# Nanobody design against a KTSC domain-containing protein

The target is a KTSC domain-containing protein from Azoarcus.

Target sequence: MERYQNLSGRSSITGYEIGDGQIVVEYDDGSAYLFTKGSVGAGSVTEMARLARSGYGLYSYIAAVVKKRRAKRIR

Starting nanobody: QVQLQESGGGLVQPGGSLRLSCAASGTFGKSLIVGWYRQAPGKERELVASILLSGSAKYAESVEGRFTISRDNVKNTLYLQMNSLKPEDTAMYYCRDFADDSWGQGTQVTVSS

The predicted pose of the binder on its target:
Amino acid sequence: MERYQNLSGRSSITGYEIGDGQIVVEYDDGSAYLFTKGSVGAGSVTEMARLARSGYGLYSYIAAVVKKRRAKRIR
Amino acid sequence: QVQLQESGGGLVQPGGSLRLSCAASGTFGKSLIVGWYRQAPGKERELVASILLSGSAKYAESVEGRFTISRDNVKNTLYLQMNSLKPEDTAMYYCRDFADDSWGQGTQVTVSS
């Protein structure tokens, strides 16, 4: 699990892990979600990975574009 | 679609150990996150442990320090080492690829004196 830099200082996202066509996102309440190209589309997984590595905008992208409801909750 | 086959369950005394295995087909060894669930009689399935492709693992509080999850991405196999077993660990254990909605038949673990 990679640490999310949270450069805005305001995101509840704490970590992520990137795989082939997949991304896991972890939040400060201990919850985690799996996003796949099958559930959110390959373009969204690619953009989420870019935002995750950059440390900016991942939370807002999920809230506005992808939505957690399209992810599989891990925990 | 992933096909999963759990094995290694059995009857054991409290304090004993078991090692569960999950043989998988398809893309299991490339799956970002895989794990073990269990279901006791009359209860909902619960996540026991999960492991990322990187090897990073998470555990339910009830099993932390006693159970160890591992994966062999070459053999497409998932393991659960269960030590210091307690009667409350009695359940059917299932492996899962989180990217897949299917379940195997599971393997029964029974801990009784």
């Amino acid at each position: 699990m990679e640490r999310y830099q949270n450069l805005s200082g305001r995101s509840s996202i704490t970590g992520y892990e990137i795989g082939d066509g997949q991304i896991v996102v972890e939040y400060d309440d201990g919850s985690a979600y799996l996003f796949t190209k099958g559930s959110v589309g390959a373009g969204s997984v690619t953009e989420m990975a870019r935002l995750a590595r950059s440390g900016y905008g991942l939370y807002s992208y999920i809230a506005a574009v992808v939505k957690k409801r399209r992810a599989k909750r891990i925990r | 679609q992933v096909q999963l086959q759990e094995s290694g369950g059995g009857l054991v005394q409290p304090g004993g150990s078991l090692r569960l295995s999950c043989a998988a087909s398809g893309t299991f060894g490339k799956s970002l996150i895989v794990g073990w669930y269990r279901q006791a009689p009359g209860k909902e399935r619960e996540l026991v442990a999960s492991i990322l492709l990187s090897g990073s693992a998470k555990y339910a509080e009830s099993v932390e320090g006693r159970f160890t999850i591992s994966r062999d991405n070459v053999k497409n196999t998932l393991y659960l080492q269960m030590n210091s077993l307690k009667p409350e660990d009695t359940a059917m254990y299932y492996c899962r690829d989180f990217a897949d909605d299917s379940w195997g038949q599971g393997t029964q673990v029974t801990v009784s004196s």

Every structure here is a prediction, and every verdict on binding is computed from those structures rather than measured.

## CDR2 and the target's N-terminus

The nanobody's Leu52 (numbered sequentially along the chain) rests against the target's Met1 and Glu17. What does L52V do?

The replacement is predicted to be neutral, so the starting design remains the parent sequence. Val52 keeps Glu17 but loses Met1. Elsewhere, binder Ile33 reaches target Val24 and binder Ser54 hydrogen-bonds to the Met1 backbone, which may offset the loss.

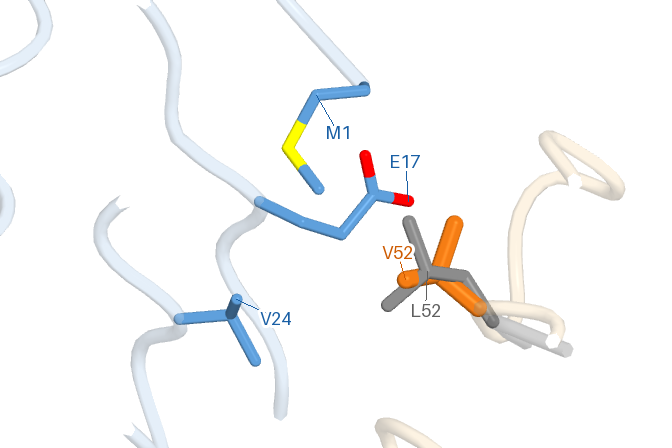
L52V beside target Met1, Glu17 and Val24, with the old side chain gray, the new one orange and target residues blue. Here and below, any dashes link polar atoms that lie close in one sampled model; the text goes by what most predictions agree on, which may be fewer bonds.

Binder Ser56 only grazes the target's Met1. How does S56V fare?

Predicted affinity falls, and the complex can no longer be modelled with confidence. Valine removes a hydroxyl and adds a branched, nonpolar group, so this part of the loop may need a small polar residue.

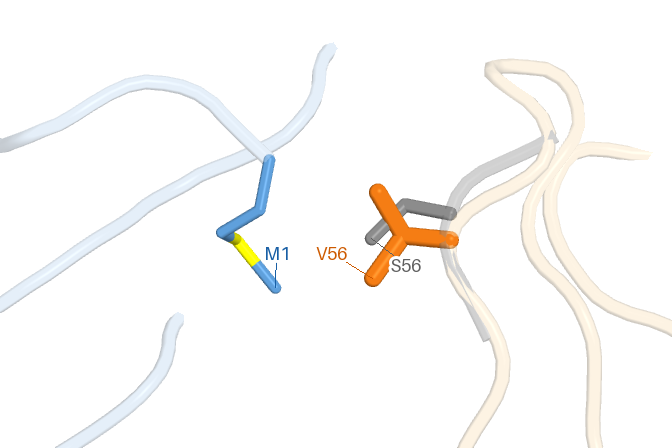
S56V with target Met1.

## CDR1 and CDR3 along the target's strands

Binder Leu32 lies across the target's Glu17, Ile18, Gly19, Gln22, Ile23 and Val24, while binder Arg96 sits near the like-charged target Lys72. What follows from L32M/R96K?

This candidate is a far poorer predicted binder, with no dependable binding geometry. Flexible methionine may fit the strand surface less well, or lysine may fail to stand in for arginine; the two effects cannot be separated.

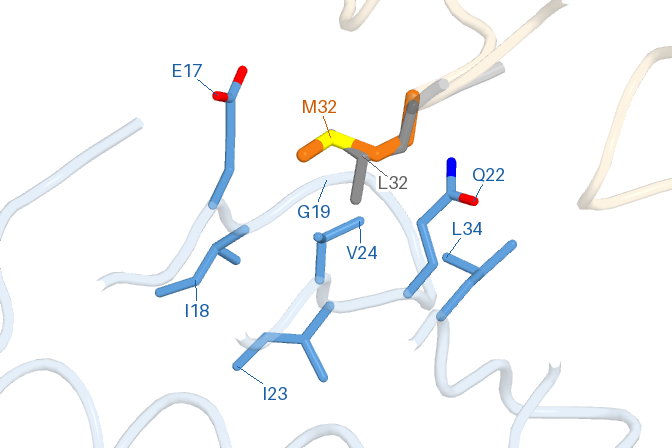
L32M with target Glu17 to Gly19, Gln22 to Val24 and Leu34.

Binder Ala99 brushes the target's Gln22, Leu34, Thr36 and Lys72, and Leu32 covers the strand surface just described. What about L32V/A99P?

The pair outperforms in silico and becomes the parent sequence. Val32 gives up Ile18 and Ile23 but makes a backbone hydrogen bond to Gln22, and Pro99 settles against Gln22 and Leu34. Binder Ile33 and Leu52 reach target Val24, and binder Ser54 bonds to the Met1 backbone. A shorter side chain may let CDR1 sit closer while proline stiffens CDR3, though neither can be credited alone.

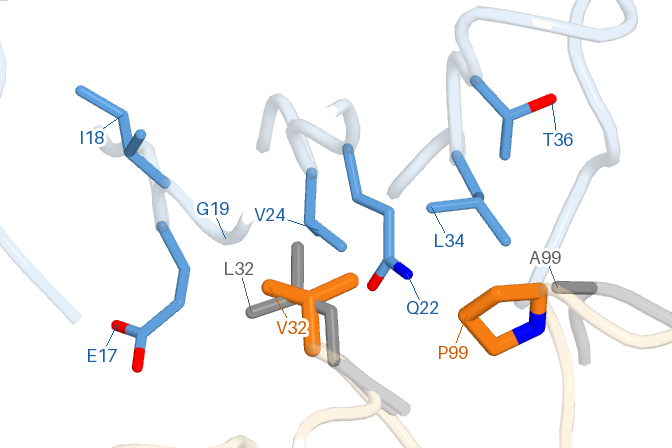
L32V/A99P with target residues including Glu17, Gln22, Val24 and Leu34.

Binder Val32 now touches the target's Glu17, Gly19, Gln22 and Val24, and binder Pro99 touches Gln22 and Leu34. Where does V32L/P99E lead?

Predicted affinity falls steeply, and the nanobody's placement becomes uncertain. Leucine was accommodated in the starting design, so suspicion leans toward glutamate, which would put a charge beside the target's nonpolar Leu34.

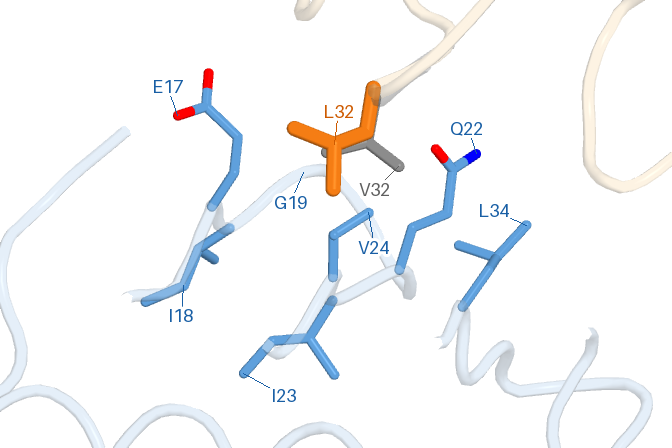
V32L, laid onto the parent's pose, with target Glu17 to Gly19, Gln22 to Val24 and Leu34.

## CDR2 and the neighbouring loops

Binder Leu52 contacts the target's Met1, Glu17 and Val24, and binder Ser56 skims Met1. What is expected of L52E/S56N?

The combination is predicted to be strongly deleterious and yields no reliable complex. Glutamate at 52 would face the target's own Glu17, a plausible source of repulsion, although the larger residue at 56 could contribute.

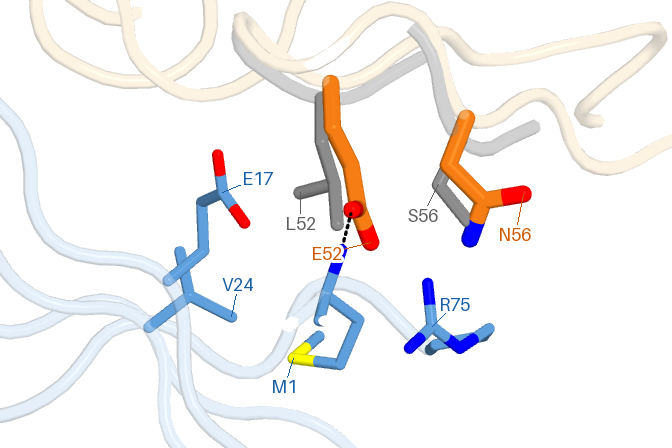
L52E/S56N with target Met1, Glu17, Val24 and Arg75.

Binder Val32 and Pro99 both meet the target's Gln22, with Pro99 also against Leu34. How does V32L/P99S compare?

It underperforms in silico. Leu32 spreads onto target Ile18, Ile23 and Leu34, while Ser99 and the backbone of binder Lys30 hydrogen-bond to Gln22. However, binder Ile33 leaves Val24 and binder Ser54 loses its bond to Met1. Broader contact at one position may come at the expense of fit nearby.

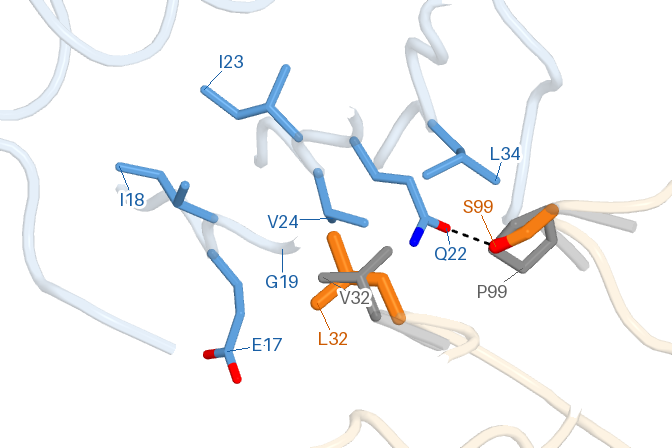
V32L/P99S with target Glu17 to Gly19, Gln22 to Val24 and Leu34.

Binder Ser54 hydrogen-bonds to the target's Met1 backbone and, through both side chain and backbone, to Glu17; binder Ser56 is at the edge of Met1. What happens with S54P/S56G?

A far poorer predicted binder results, and its orientation is unresolved. Proline has neither a hydroxyl nor a backbone NH to donate, which probably dismantles these bonds. Glycine may also loosen the loop.

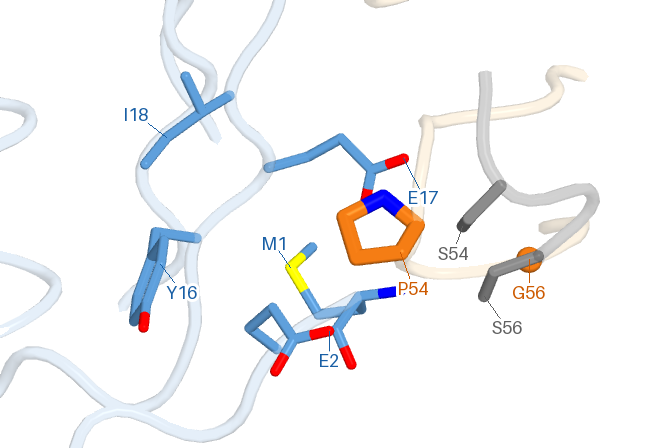
S54P/S56G, laid onto the parent's pose, with target residues including Met1 and Glu17.

Binder Lys58 lies against the target's Arg75, bringing positive charges together, and binder Val32 holds its place by Gln22 and Val24. What comes of V32L/K58S?

Predicted affinity falls. Ser58 still touches Arg75, without the charge conflict. Leu32 adds target Ile18 and Ile23 but loses Gly19, and binder Lys30 gains a backbone bond to Gln22. Binder Ile33 again parts from Val24, suggesting that leucine disturbs its neighbour, though serine's share is unknown.

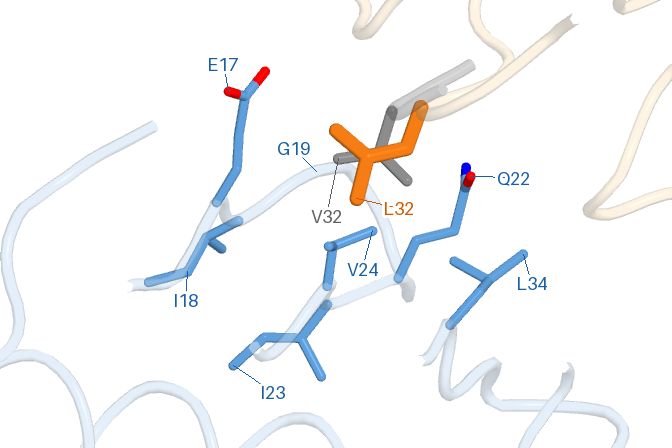
V32L with target Glu17 to Gly19, Gln22 to Val24 and Leu34.

Binder Asp101 forms a salt bridge with the target's Lys72, and binder Leu52 sits among Met1, Glu17 and Val24. What is the effect of L52F/D101V?

The candidate underperforms badly in silico, with no trustworthy docked arrangement. Valine cannot form the salt bridge, and an aromatic ring may be too bulky at 52. Either could account for the result.

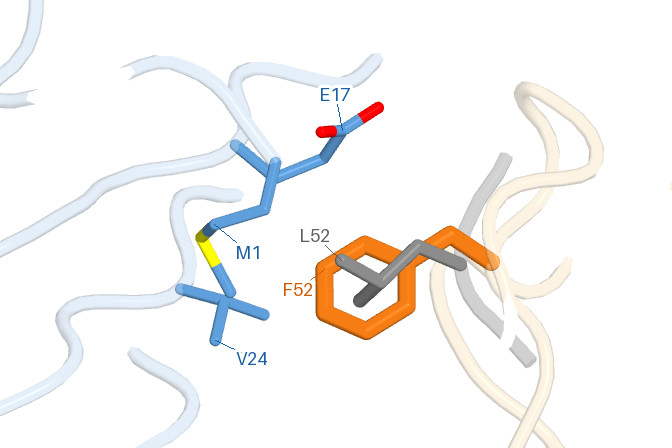
L52F with target Met1, Glu17 and Val24.

Binder Leu53 lightly touches the target's Glu17 and Ile18, while binder Phe98 leans on Ile74 and makes a backbone hydrogen bond to Lys72. How does L53N/F98W do?

Predicted affinity drops sharply. Trp98 preserves phenylalanine's contacts and Asn53 still grazes Glu17, but binder Arg96 is no longer near Lys72 and the Asp101 salt bridge disappears. The larger ring may shift this part of the interface, although an effect of asparagine cannot be excluded.

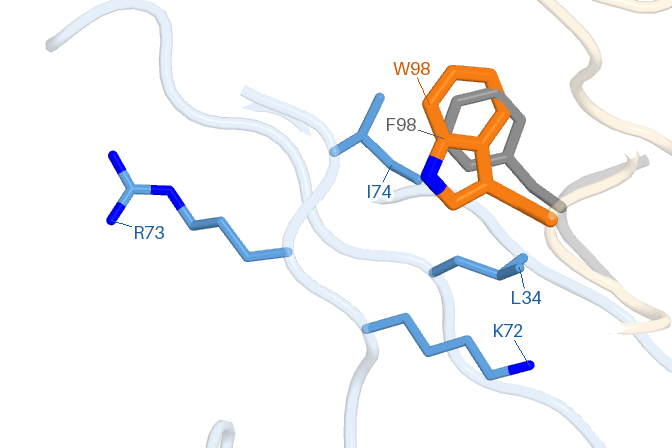
F98W with target Leu34, Lys72, Arg73 and Ile74.

## CDR1 and CDR2 around the target's Glu17 and Gln22

Binder Ser31 makes only glancing contact with the target's Gln22, whereas binder Ser54 bonds to Met1 and Glu17. What does S31P/S54I bring?

It is predicted to be highly deleterious, leaving the binding mode in doubt. Isoleucine removes the hydroxyl at 54 and puts a nonpolar group beside a carboxylate, while proline may distort CDR1.

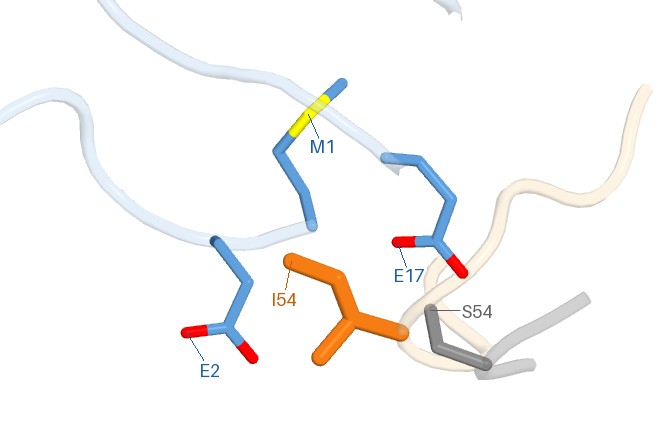
S54I, laid onto the parent's pose, with target Met1, Glu2 and Glu17.

Binder Leu52 covers the target's Met1, Glu17 and Val24, and binder Asp101 pairs with Lys72. What about L52G/D101V?

This is a much poorer predicted binder, and no convincing complex emerges. Glycine leaves no side chain to fill the space at 52. Both candidates carrying D101V fare badly, which fits a role for the salt bridge without isolating it.

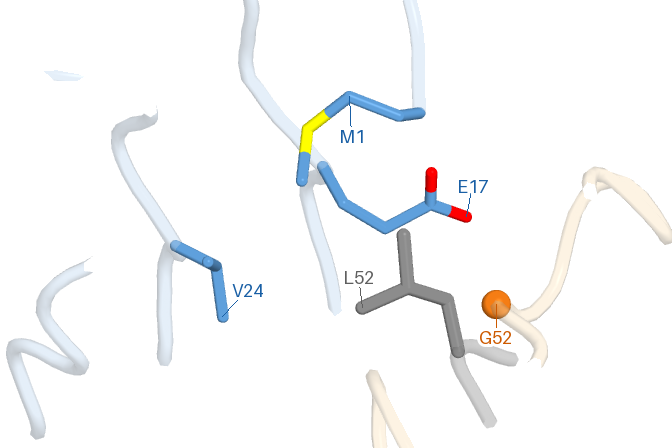
L52G with target Met1, Glu17 and Val24.

Binder Val32 and Leu52 both contact the target's Glu17 and Val24. How does V32L/L52I turn out?

Despite the conservative chemistry, predicted affinity falls a long way and the model cannot place the nanobody reliably. Because these positions share a surface, reshaping both may spoil their joint fit, but no contacts are available to confirm this.

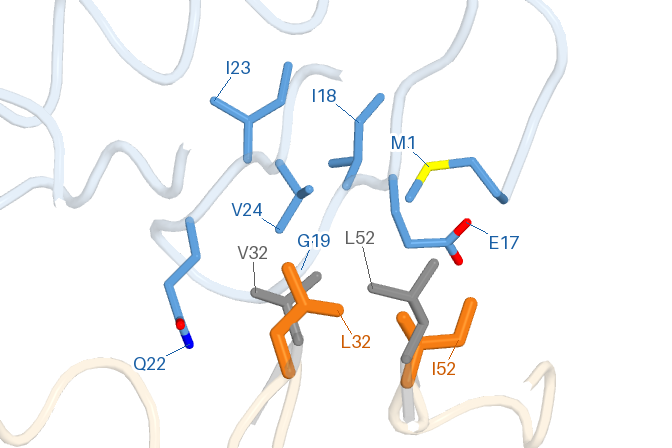
V32L/L52I with target Met1, Glu17 to Gly19 and Gln22 to Val24.

Binder Ser31 just reaches the target's Gln22. What does S31A do by itself?

The replacement is predicted to be strongly deleterious, and the docking becomes uncertain. So faint a contact does not explain this. The hydroxyl may help maintain the shape of CDR1.

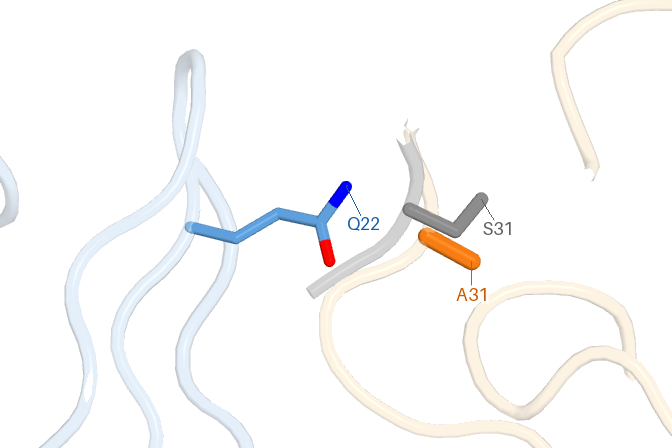
S31A with target Gln22.

In the parent sequence carrying Val32 and Pro99, binder Leu52 touches the target's Met1, Glu17 and Val24. What does L52V do here?

It outperforms in silico by a wide margin and is carried forward. Val52 releases Val24 but keeps Met1 and Glu17. Binder Val32 gains target Ile18, binder Leu53 rests on Glu17, and binder Ser56 hydrogen-bonds to the Met1 backbone. The smaller residue probably lets the loops seat more closely. Since L52V is neutral in the starting design, its benefit appears to depend on Val32, Pro99 or both.

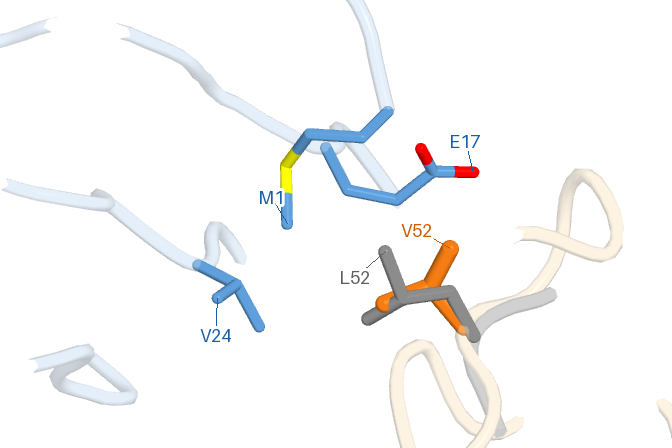
L52V with target Met1, Glu17 and Val24.

## The target's C-terminus and CDR3

In the new parent sequence, binder Lys58 forms a salt bridge with the target's Glu26 but also lies against the like-charged Arg75. Binder Asp100 has no consistent target contact. What is the result of K58S/D100T?

The pair is predicted to be beneficial and is kept. Ser58 gives up the salt bridge and retains contact with Arg75, while Thr100 likewise has no lasting partner. Relief of repulsion may outweigh the lost bridge, but threonine could act indirectly, and K58S also appears in the underperforming V32L/K58S.

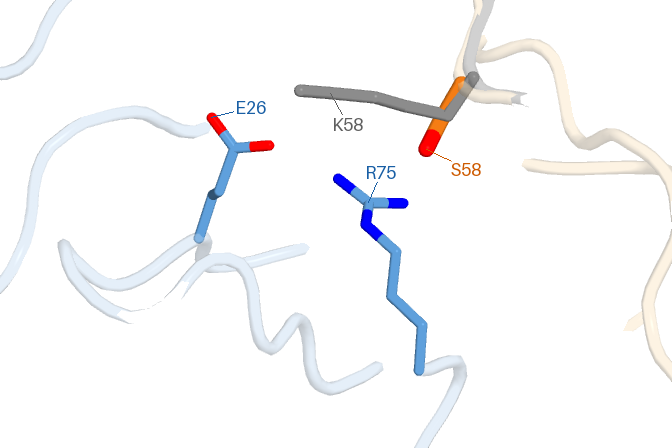
K58S with target Glu26 and Arg75.

## What this target wants from a binder

The best design overall carries L32V/L52V/K58S/A99P/D100T. It is a far better predicted binder than the start, with a confidently modelled interface.

Final nanobody: QVQLQESGGGLVQPGGSLRLSCAASGTFGKSVIVGWYRQAPGKERELVASIVLSGSASYAESVEGRFTISRDNVKNTLYLQMNSLKPEDTAMYYCRDFPTDSWGQGTQVTVSS

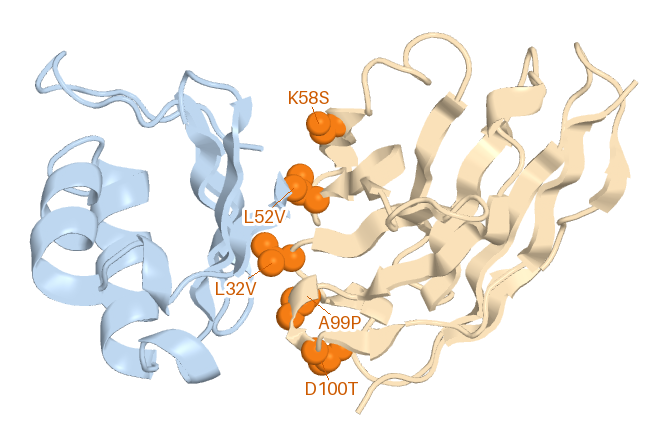
The final complex, with the target pale blue, the binder pale orange and side chains that differ from the start as orange spheres.

The predictions favor compact nonpolar side chains over the target's strands. Binder Val32 covers the surface from Glu17 to Val24 and bonds through its backbone to Gln22, Val52 meets Met1 and Glu17, and Pro99 fits against Gln22 and Leu34. These work as a set, so a replacement that is neutral in one background deserves retesting in another.

They also favor small polar residues in CDR2: Ser54 to hydrogen-bond with the target's Glu17 and Met1, Ser56 to bond with the Met1 backbone and, less certainly, an uncharged Ser58 beside Arg75. In CDR1, Ser31 is worth keeping despite its slight contact.

Near the target's C-terminus, the models retain hydrophobic binder residues Ile33, Leu47 and Phe98 around Ile74, with the Phe98 backbone and the acidic Asp101 engaging Lys72.

The predictions disfavor S31A and S56V most directly. On evidence from paired replacements, they also argue against larger residues at binder positions 32 and 98, glycine or an aromatic ring at 52, negative charge at 52 or 99, and loss of the Ser54 hydroxyl or the Asp101 carboxylate.